Substitutions in a helical minibinder against a Roseovarius DUF5666 protein

The target was a DUF5666 domain-containing protein from Roseovarius, possibly a single domain of it. Its site was a patch of strands and neighboring loops. All structures and binding effects here were computed, and none was measured experimentally.

Target sequence: MFRGTILYFSDDGGVAHIWCAKAGNPLFRARASDFPDLWPDLRVGMVVTVVGSTGTDEAQTVVTLEIAPQDEG

Starting binder, 83 residues: SLFQKLLEEGREMAKAVLELEKKGYKEVAKKLRKYVSKIFKEVIKYQSRPDDPEFVERLIRKVRRYRRKFRKELEKVLKELNS

Predicted structure:
């Protein structure tokens, strides 16, 4: 489980790119189709908590996504 | 590293945008967020060619251009709030 920041959304809005500084492979991708109820609330710059799938070679796919308290530096 | 510095700068800009949205300036925040997103899209590309100096220079120029647009728009809003 890692804390990350939403950096940007893909051009079609279907993928959120998340940076988790403490992860060995720090780039994560969350898909809108996996989180339909949460998606409208997501914003660039939000702090989120993520769990990725497997694979540390490239950006990991997010399997669990929650909005975290935004005052955690 | 340059990558980390660009990410940290982008995070600070994104934080300012979230504060504006929190204060109710949603349309301004939406416009400013577009520039932050463009910056992050460029910064992520750095990881593909970190050792190519021409690529990195072009990337930095694009980031600086979006940052200037962001700051110009933000200053306009802050001036209106203080008048």
């Amino acid at each position: 489980m890692f804390r990350g920041t939403i950096l940007y959304f893909s051009d079609d809005g279907g993928v959120a790119h998340i940076w988790c500084a403490k992860a060995g492979n720090p780039l994560f991708r969350a898909r809108a189709s996996d989180f339909p109820d949460l998606w409208p609330d997501l914003r660039v710059g939000m702090v989120v908590t993520v769990v990725g799938s497997t694979g540390t070679d490239e950006a990991q796919t997010v399997v669990t996504l929650e909005i975290a308290p935004q005052d955690e530096g | 590293s340059l990558f980390q510095k660009l990410l940290e700068e982008g995070r600070e800009m994104a934080k300012a945008v979230l504060e504006l949205e929190k204060k109710g300036y949603k349309e301004v925040a939406k416009k400013l967020r577009k520039y932050v997103s463009k910056i992050f899209k460029e910064v992520i590309k750095y990881q593909s060619r970190p050792d190519d100096p021409e690529f990195v220079e072009r990337l930095i120029r694009k980031v600086r251009r979006y940052r200037r647009k962001f700051r110009k728009e933000l200053e306009k809003v802050l001036k209106e709030l203080n008048s």

The site included the target's strand residues Thr5, Leu7, Tyr8, Trp19, Gly45 and Met46, and its loop residues Asp11, Asn25, Leu27, Arg43 and Val44. The binder met it with helices 1 and 2. Each step made substitutions in the parent sequence, meaning the best binder up to then, and was compared with it.

The first step, Ser37→Trp + Phe40→Tyr on helix 2, ranked far lower and was dropped. Binder Ser37 had only grazed target Leu7, Tyr8 and Val44, while Phe40 had rested against target Leu7 and Val44. The variant could not be placed reliably. Tryptophan's bulk or a hydroxyl in a greasy contact could have been responsible.

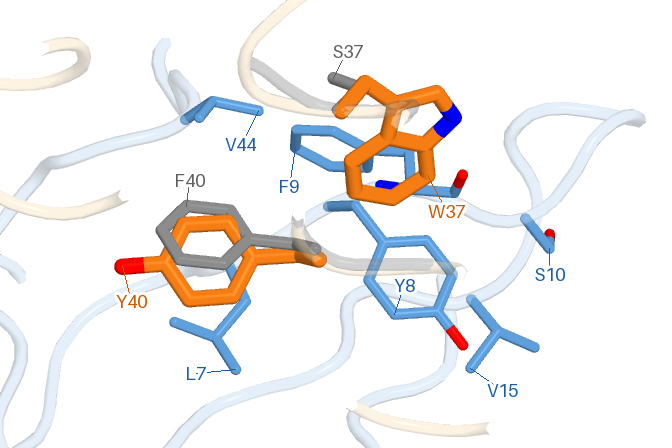
Ser37→Trp + Phe40→Tyr laid onto the parent pose near target Leu7, Tyr8 and Val44, with old side chains gray, new ones orange and target residues blue. Here and below, any dashes link polar atoms that lie close in one sampled model; some don't hold up in repeat predictions, and the text doesn't count them.

With Arg11→Met + Leu18→Phe + Ser37→Asn, predicted binding was sharply reduced, and the parent stayed. Methionine could not replace the hydrogen bond from binder Arg11 to target Thr5, and phenylalanine enlarged a side chain lying against target Arg43 and Met46. No dependable pose emerged to separate the three effects.

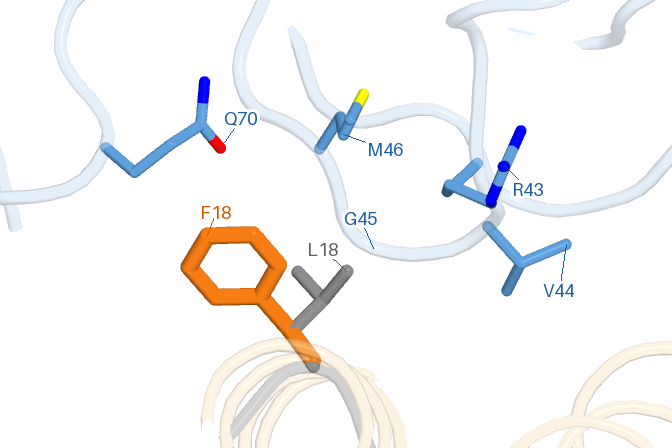
Leu18→Phe overlaid on the parent pose beside target Arg43, Gly45 and Met46.

Arg33→Val + Ser37→Leu + Lys41→Tyr was computed to be strongly unfavorable and was discarded. It removed a like-charge pairing between binder Arg33 and target Arg43, but also the salt bridge from binder Lys41 to target Asp11. The losses may have outweighed that relief, though the binder's placement was too uncertain to tell.

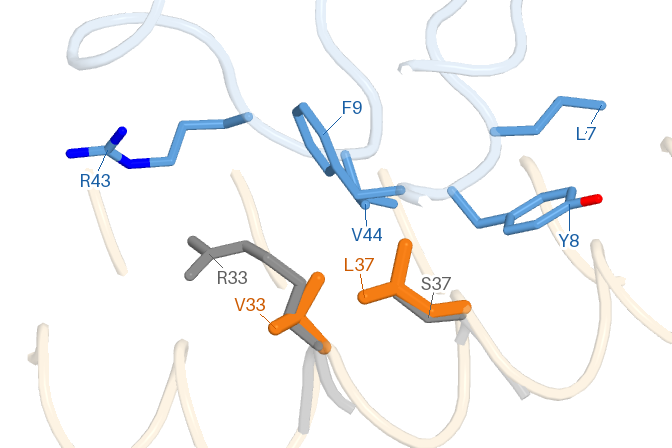
Arg33→Val + Ser37→Leu overlaid on the parent pose near target Tyr8, Arg43 and Val44.

Ala14→Asp + Glu21→Gln, both on helix 1, ranked much lower and was set aside. It put a charge where binder Ala14 had brushed target Val44 and Gly45, and neutralized binder Glu21, the salt-bridge partner of target Arg43. Either could explain the lack of a credible complex.

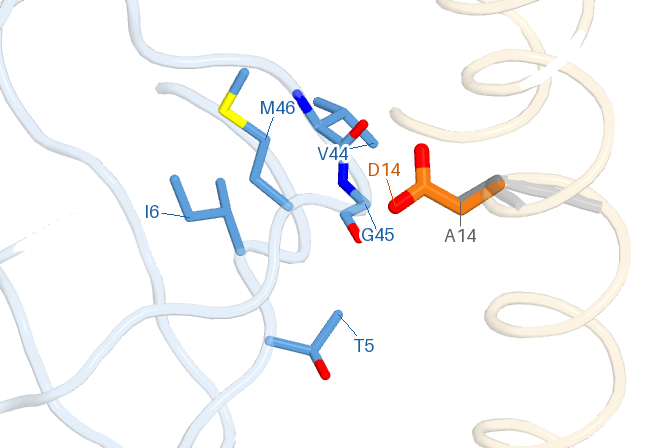
Ala14→Asp overlaid on the parent pose near target Thr5, Val44 and Gly45.

The variant with Leu18→Lys + Glu21→Thr + Ser37→Glu was predicted to bind far more weakly and was not kept. Near target Arg43, the binder lost an acid and swapped a nonpolar contact for a positive charge. Repulsion was plausible, but there was no trustworthy pose to confirm it.

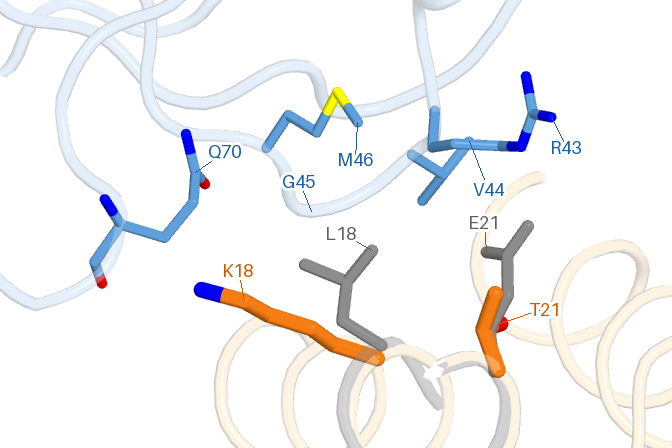
Leu18→Lys + Glu21→Thr overlaid on the parent pose beside target Arg43 and Met46.

Leu7→Ser + Leu18→Met was predicted to be very harmful, leaving the parent in place. Binder Leu7 had covered target Leu7 and Trp19, which a small polar serine would do poorly. Methionine was the milder change chemically, but the pose became uncertain and neither substitution was isolated.

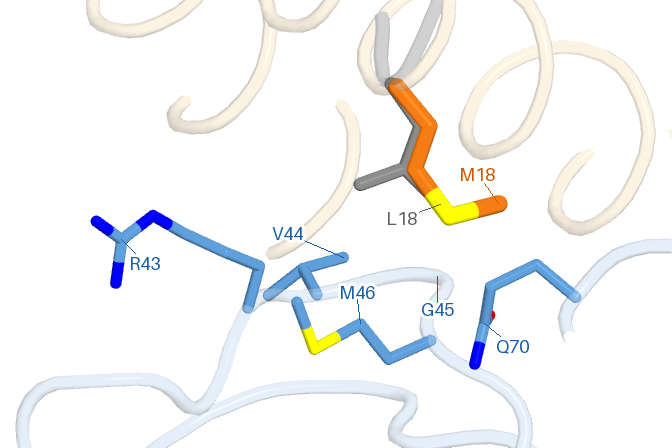
Leu18→Met overlaid on the parent pose near target Arg43, Gly45 and Met46.

Arg11→Glu, on helix 1, ranked higher and became the parent sequence. Glutamate kept the hydrogen bond and packing with target Thr5 and added contact with target Trp19. The binder also shifted: its Glu8 reached target Trp19 and its Lys15 reached target Thr5, while its Phe3 left target Trp19 and its Val36 left target Val44. Binder Arg33 no longer sat close to the like charge of target Arg43. The gain may have come from this reseating as much as from the glutamate's own contacts.

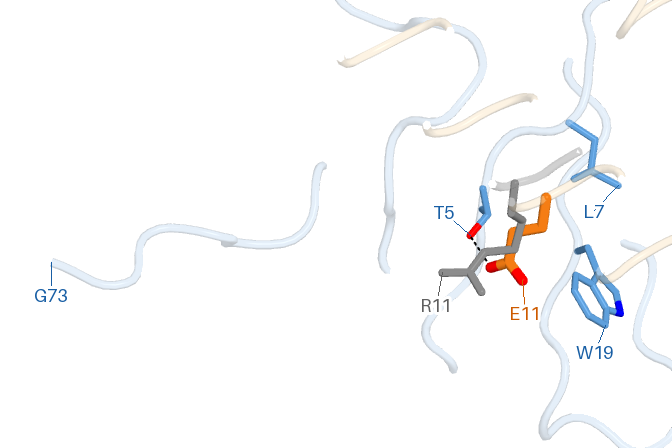
Arg11→Glu with target Thr5, Leu7 and Trp19.

Ser37→Arg + Phe40→Met improved predicted binding, and both were carried forward. Binder Ser37 had hardly reached target Tyr8 and Phe9, whereas arginine lay against Tyr8, as its long chain and flat charged end often do with aromatic rings. Binder Met40 retained phenylalanine's contacts with target Leu7 and Tyr8. The closer contact at position 37 may have helped, but the pair was only assessed together.

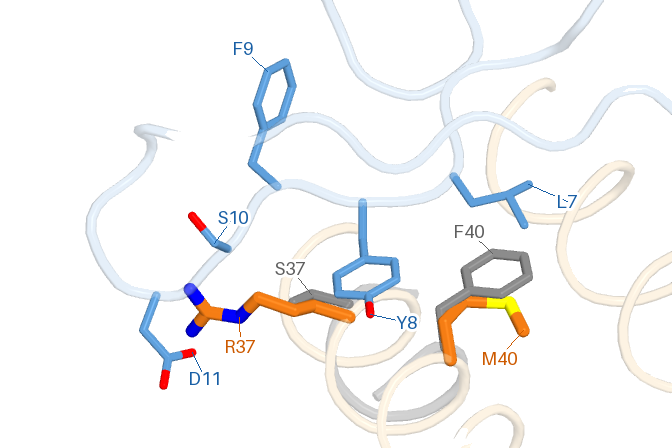
Ser37→Arg + Phe40→Met with target Leu7, Tyr8 and Asp11.

After Leu7→Phe + Arg37→Ser + Met40→Val, predicted binding was essentially unchanged, so the parent was retained. Binder Phe7 added target Asn25 and Leu27 to leucine's contact with target Trp19. Binder Ser37 still met target Tyr8, and Val40 still met target Leu7 and Tyr8. A gain at one position could have masked a loss at another, but arginine at 37 was evidently dispensable in this combination.

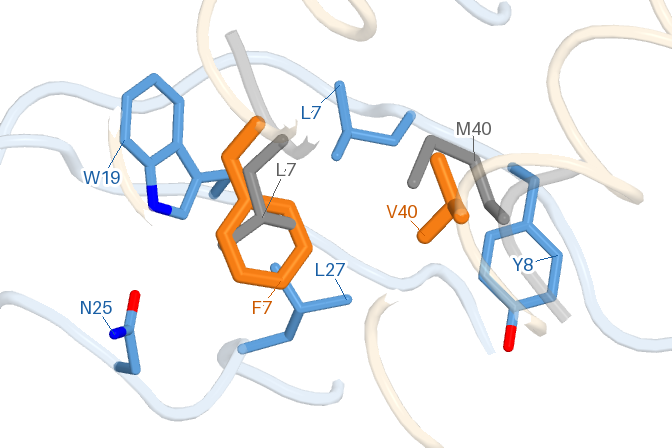
Leu7→Phe + Met40→Val with target Leu7, Tyr8, Trp19 and Leu27.

Ala14→Asp by itself ranked far lower and was rejected, with no reliable placement. The binder's alanine had sat just within reach of target Ile6, Leu7, Val44 and Gly45. That suggested a snug, mostly nonpolar space where a carboxylate would lose water without finding a partner.

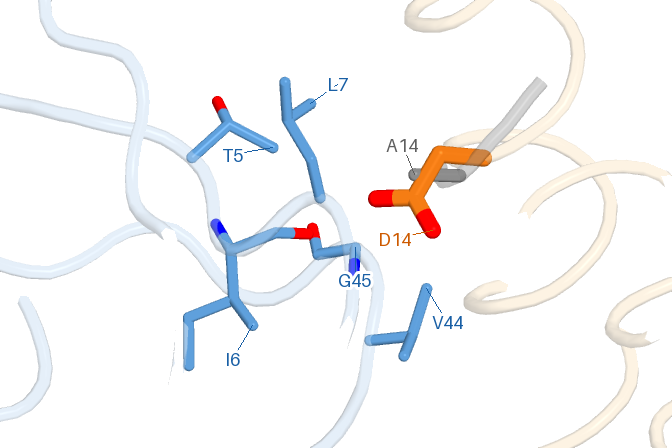
Ala14→Asp overlaid on the parent pose among target Ile6, Leu7, Val44 and Gly45.

Ala14→Tyr + Ile44→Leu was computed to be highly unfavorable and went no further. A ring may not have fitted the alanine's space, while leucine reshaped a side chain that had touched target Tyr8 and Leu27. Without a convincing complex, crowding remained an inference.

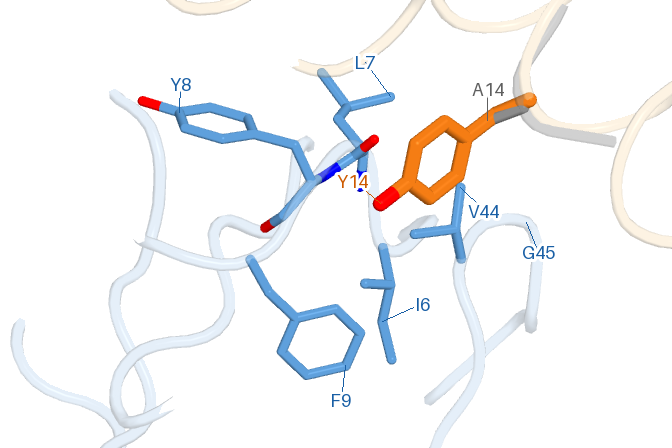
Ala14→Tyr overlaid on the parent pose near target Ile6, Leu7 and Val44.

Glu21→Met greatly reduced predicted binding and was dropped. Methionine offered similar length but no charge for the salt bridge with target Arg43. This change alone left the binder without a well-defined pose, suggesting that the ion pair anchored that end of helix 1.

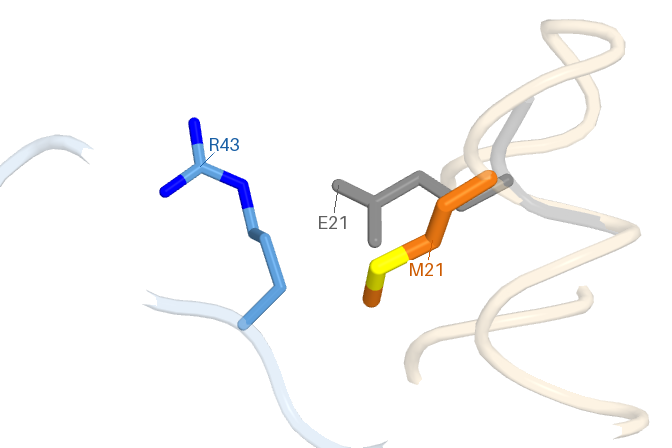
Glu21→Met overlaid on the parent pose beside target Arg43.

With Leu7→Asp, the binder was predicted to bind much more weakly, and the parent stood. Leucine had leaned on target Trp19, and a short, charged side chain was probably a poor partner for that ring's face. No plausible docking was found.

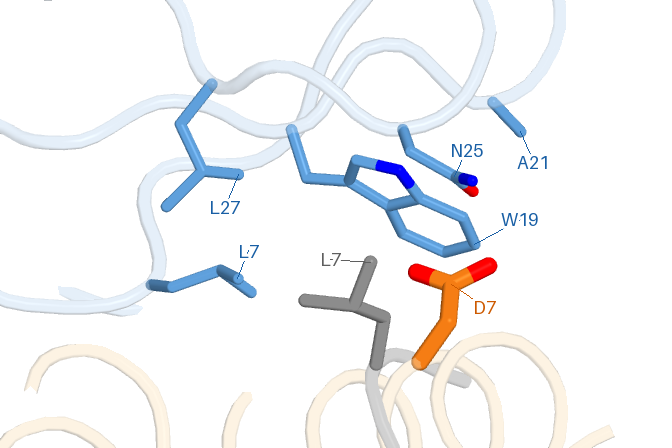
Leu7→Asp overlaid on the parent pose near target Trp19, Asn25 and Leu27.

Ile44→Met, on helix 2, was predicted to be harmless but no real improvement, so it was not adopted. Methionine kept contact with target Leu27 and lost target Tyr8. Elsewhere, binder Lys15 gained target Gly45 and binder Phe3 lost target Asn25. These small exchanges apparently balanced out.

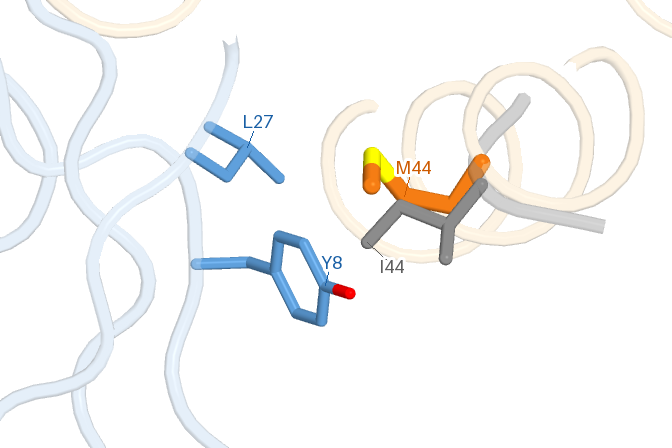
Ile44→Met with target Tyr8 and Leu27.

Ala14→Gly + Leu18→Ser + Gln47→Thr ranked much lower and was abandoned. Serine removed most of the side chain covering target Arg43, Gly45 and Met46, and glycine may have loosened helix 1. Binder Gln47 had only skimmed target Asn25. The variant's position was unresolved, and no single cause could be assigned.

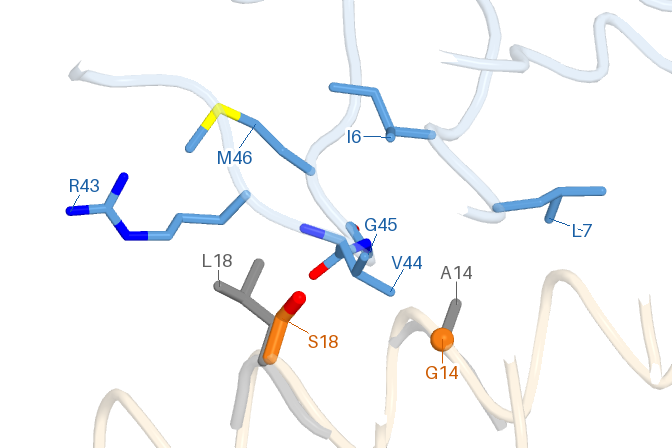
Ala14→Gly + Leu18→Ser overlaid on the parent pose near target Arg43, Gly45 and Met46.

Leu7→Tyr + Glu19→Arg + Pro53→Arg was computed to be favorable and became the parent sequence. Binder Tyr7 kept the contact with target Trp19 and extended to target Leu27, while binder Lys15 picked up target Gly45. Positions 19 on helix 1 and 53 on helix 3 made no lasting target contact before or after. The larger ring was the most visible explanation, but the arginines could have acted through overall charge or helix stability.

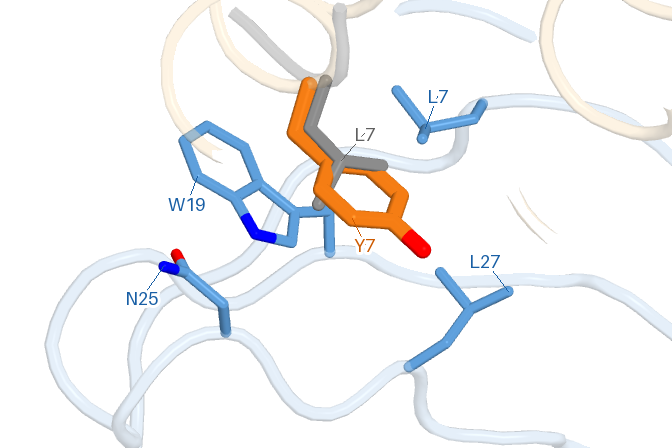
Leu7→Tyr with target Trp19, Asn25 and Leu27.

Leu18→Ile + Glu21→Asp ranked far lower and was not kept. Both changes were conservative, yet no secure pose remained. Isoleucine's branching may have fitted poorly over target Arg43, Gly45 and Met46, or aspartate may have been too short to reach target Arg43.

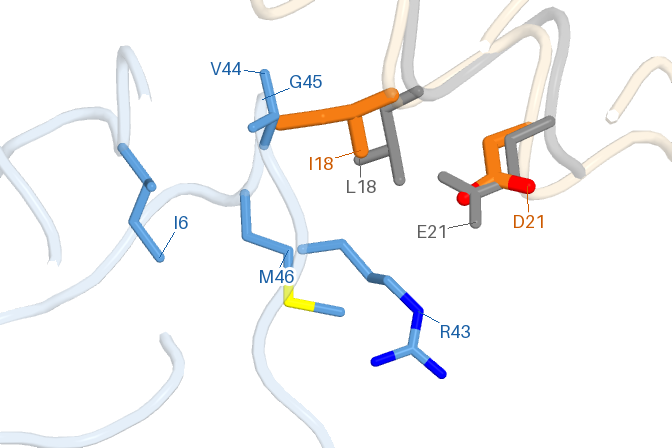
Leu18→Ile + Glu21→Asp overlaid on the parent pose beside target Arg43, Gly45 and Met46.

The best design overall combined Leu7→Tyr + Arg11→Glu + Glu19→Arg + Ser37→Arg + Phe40→Met + Pro53→Arg. It ranked far higher than the start and had a confidently predicted interface, in which binder Arg37 also formed a salt bridge with target Asp11.

Final binder: SLFQKLYEEGEEMAKAVLRLEKKGYKEVAKKLRKYVRKIMKEVIKYQSRPDDREFVERLIRKVRRYRRKFRKELEKVLKELNS

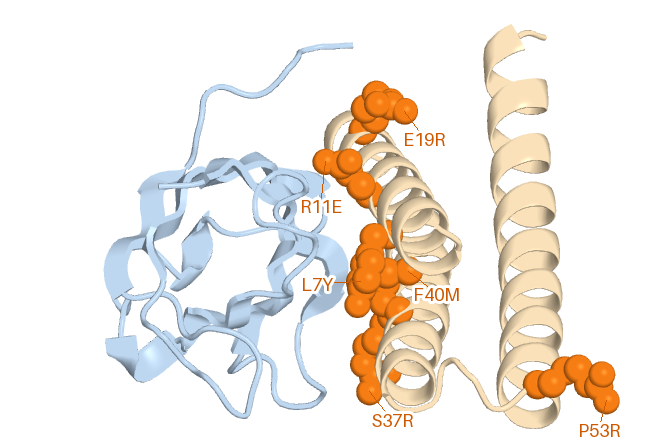
The whole final complex, with the target pale blue, the binder pale orange and side chains that differ from the start as orange spheres.

On binder helix 1, the predictions favored a large nonpolar or aromatic side chain at 7 against target Trp19, and glutamate at 11 hydrogen-bonded to target Thr5. They also favored keeping a small alanine at 14, leucine at 18 over target Arg43, Gly45 and Met46, and glutamate at 21 paired with target Arg43. Every variant that changed Leu18 ranked far lower, though each carried other substitutions too.

On helix 2, the predictions favored nonpolar side chains at 40 and 44 covering target Leu7, Tyr8 and Leu27, with some latitude in shape. Arginine at 37 suited target Tyr8 and Asp11, although serine was tolerated. The clearest things to avoid, each predicted to be very harmful on its own, were aspartate at binder position 7 or 14 and replacing the acid at 21 with a nonpolar methionine.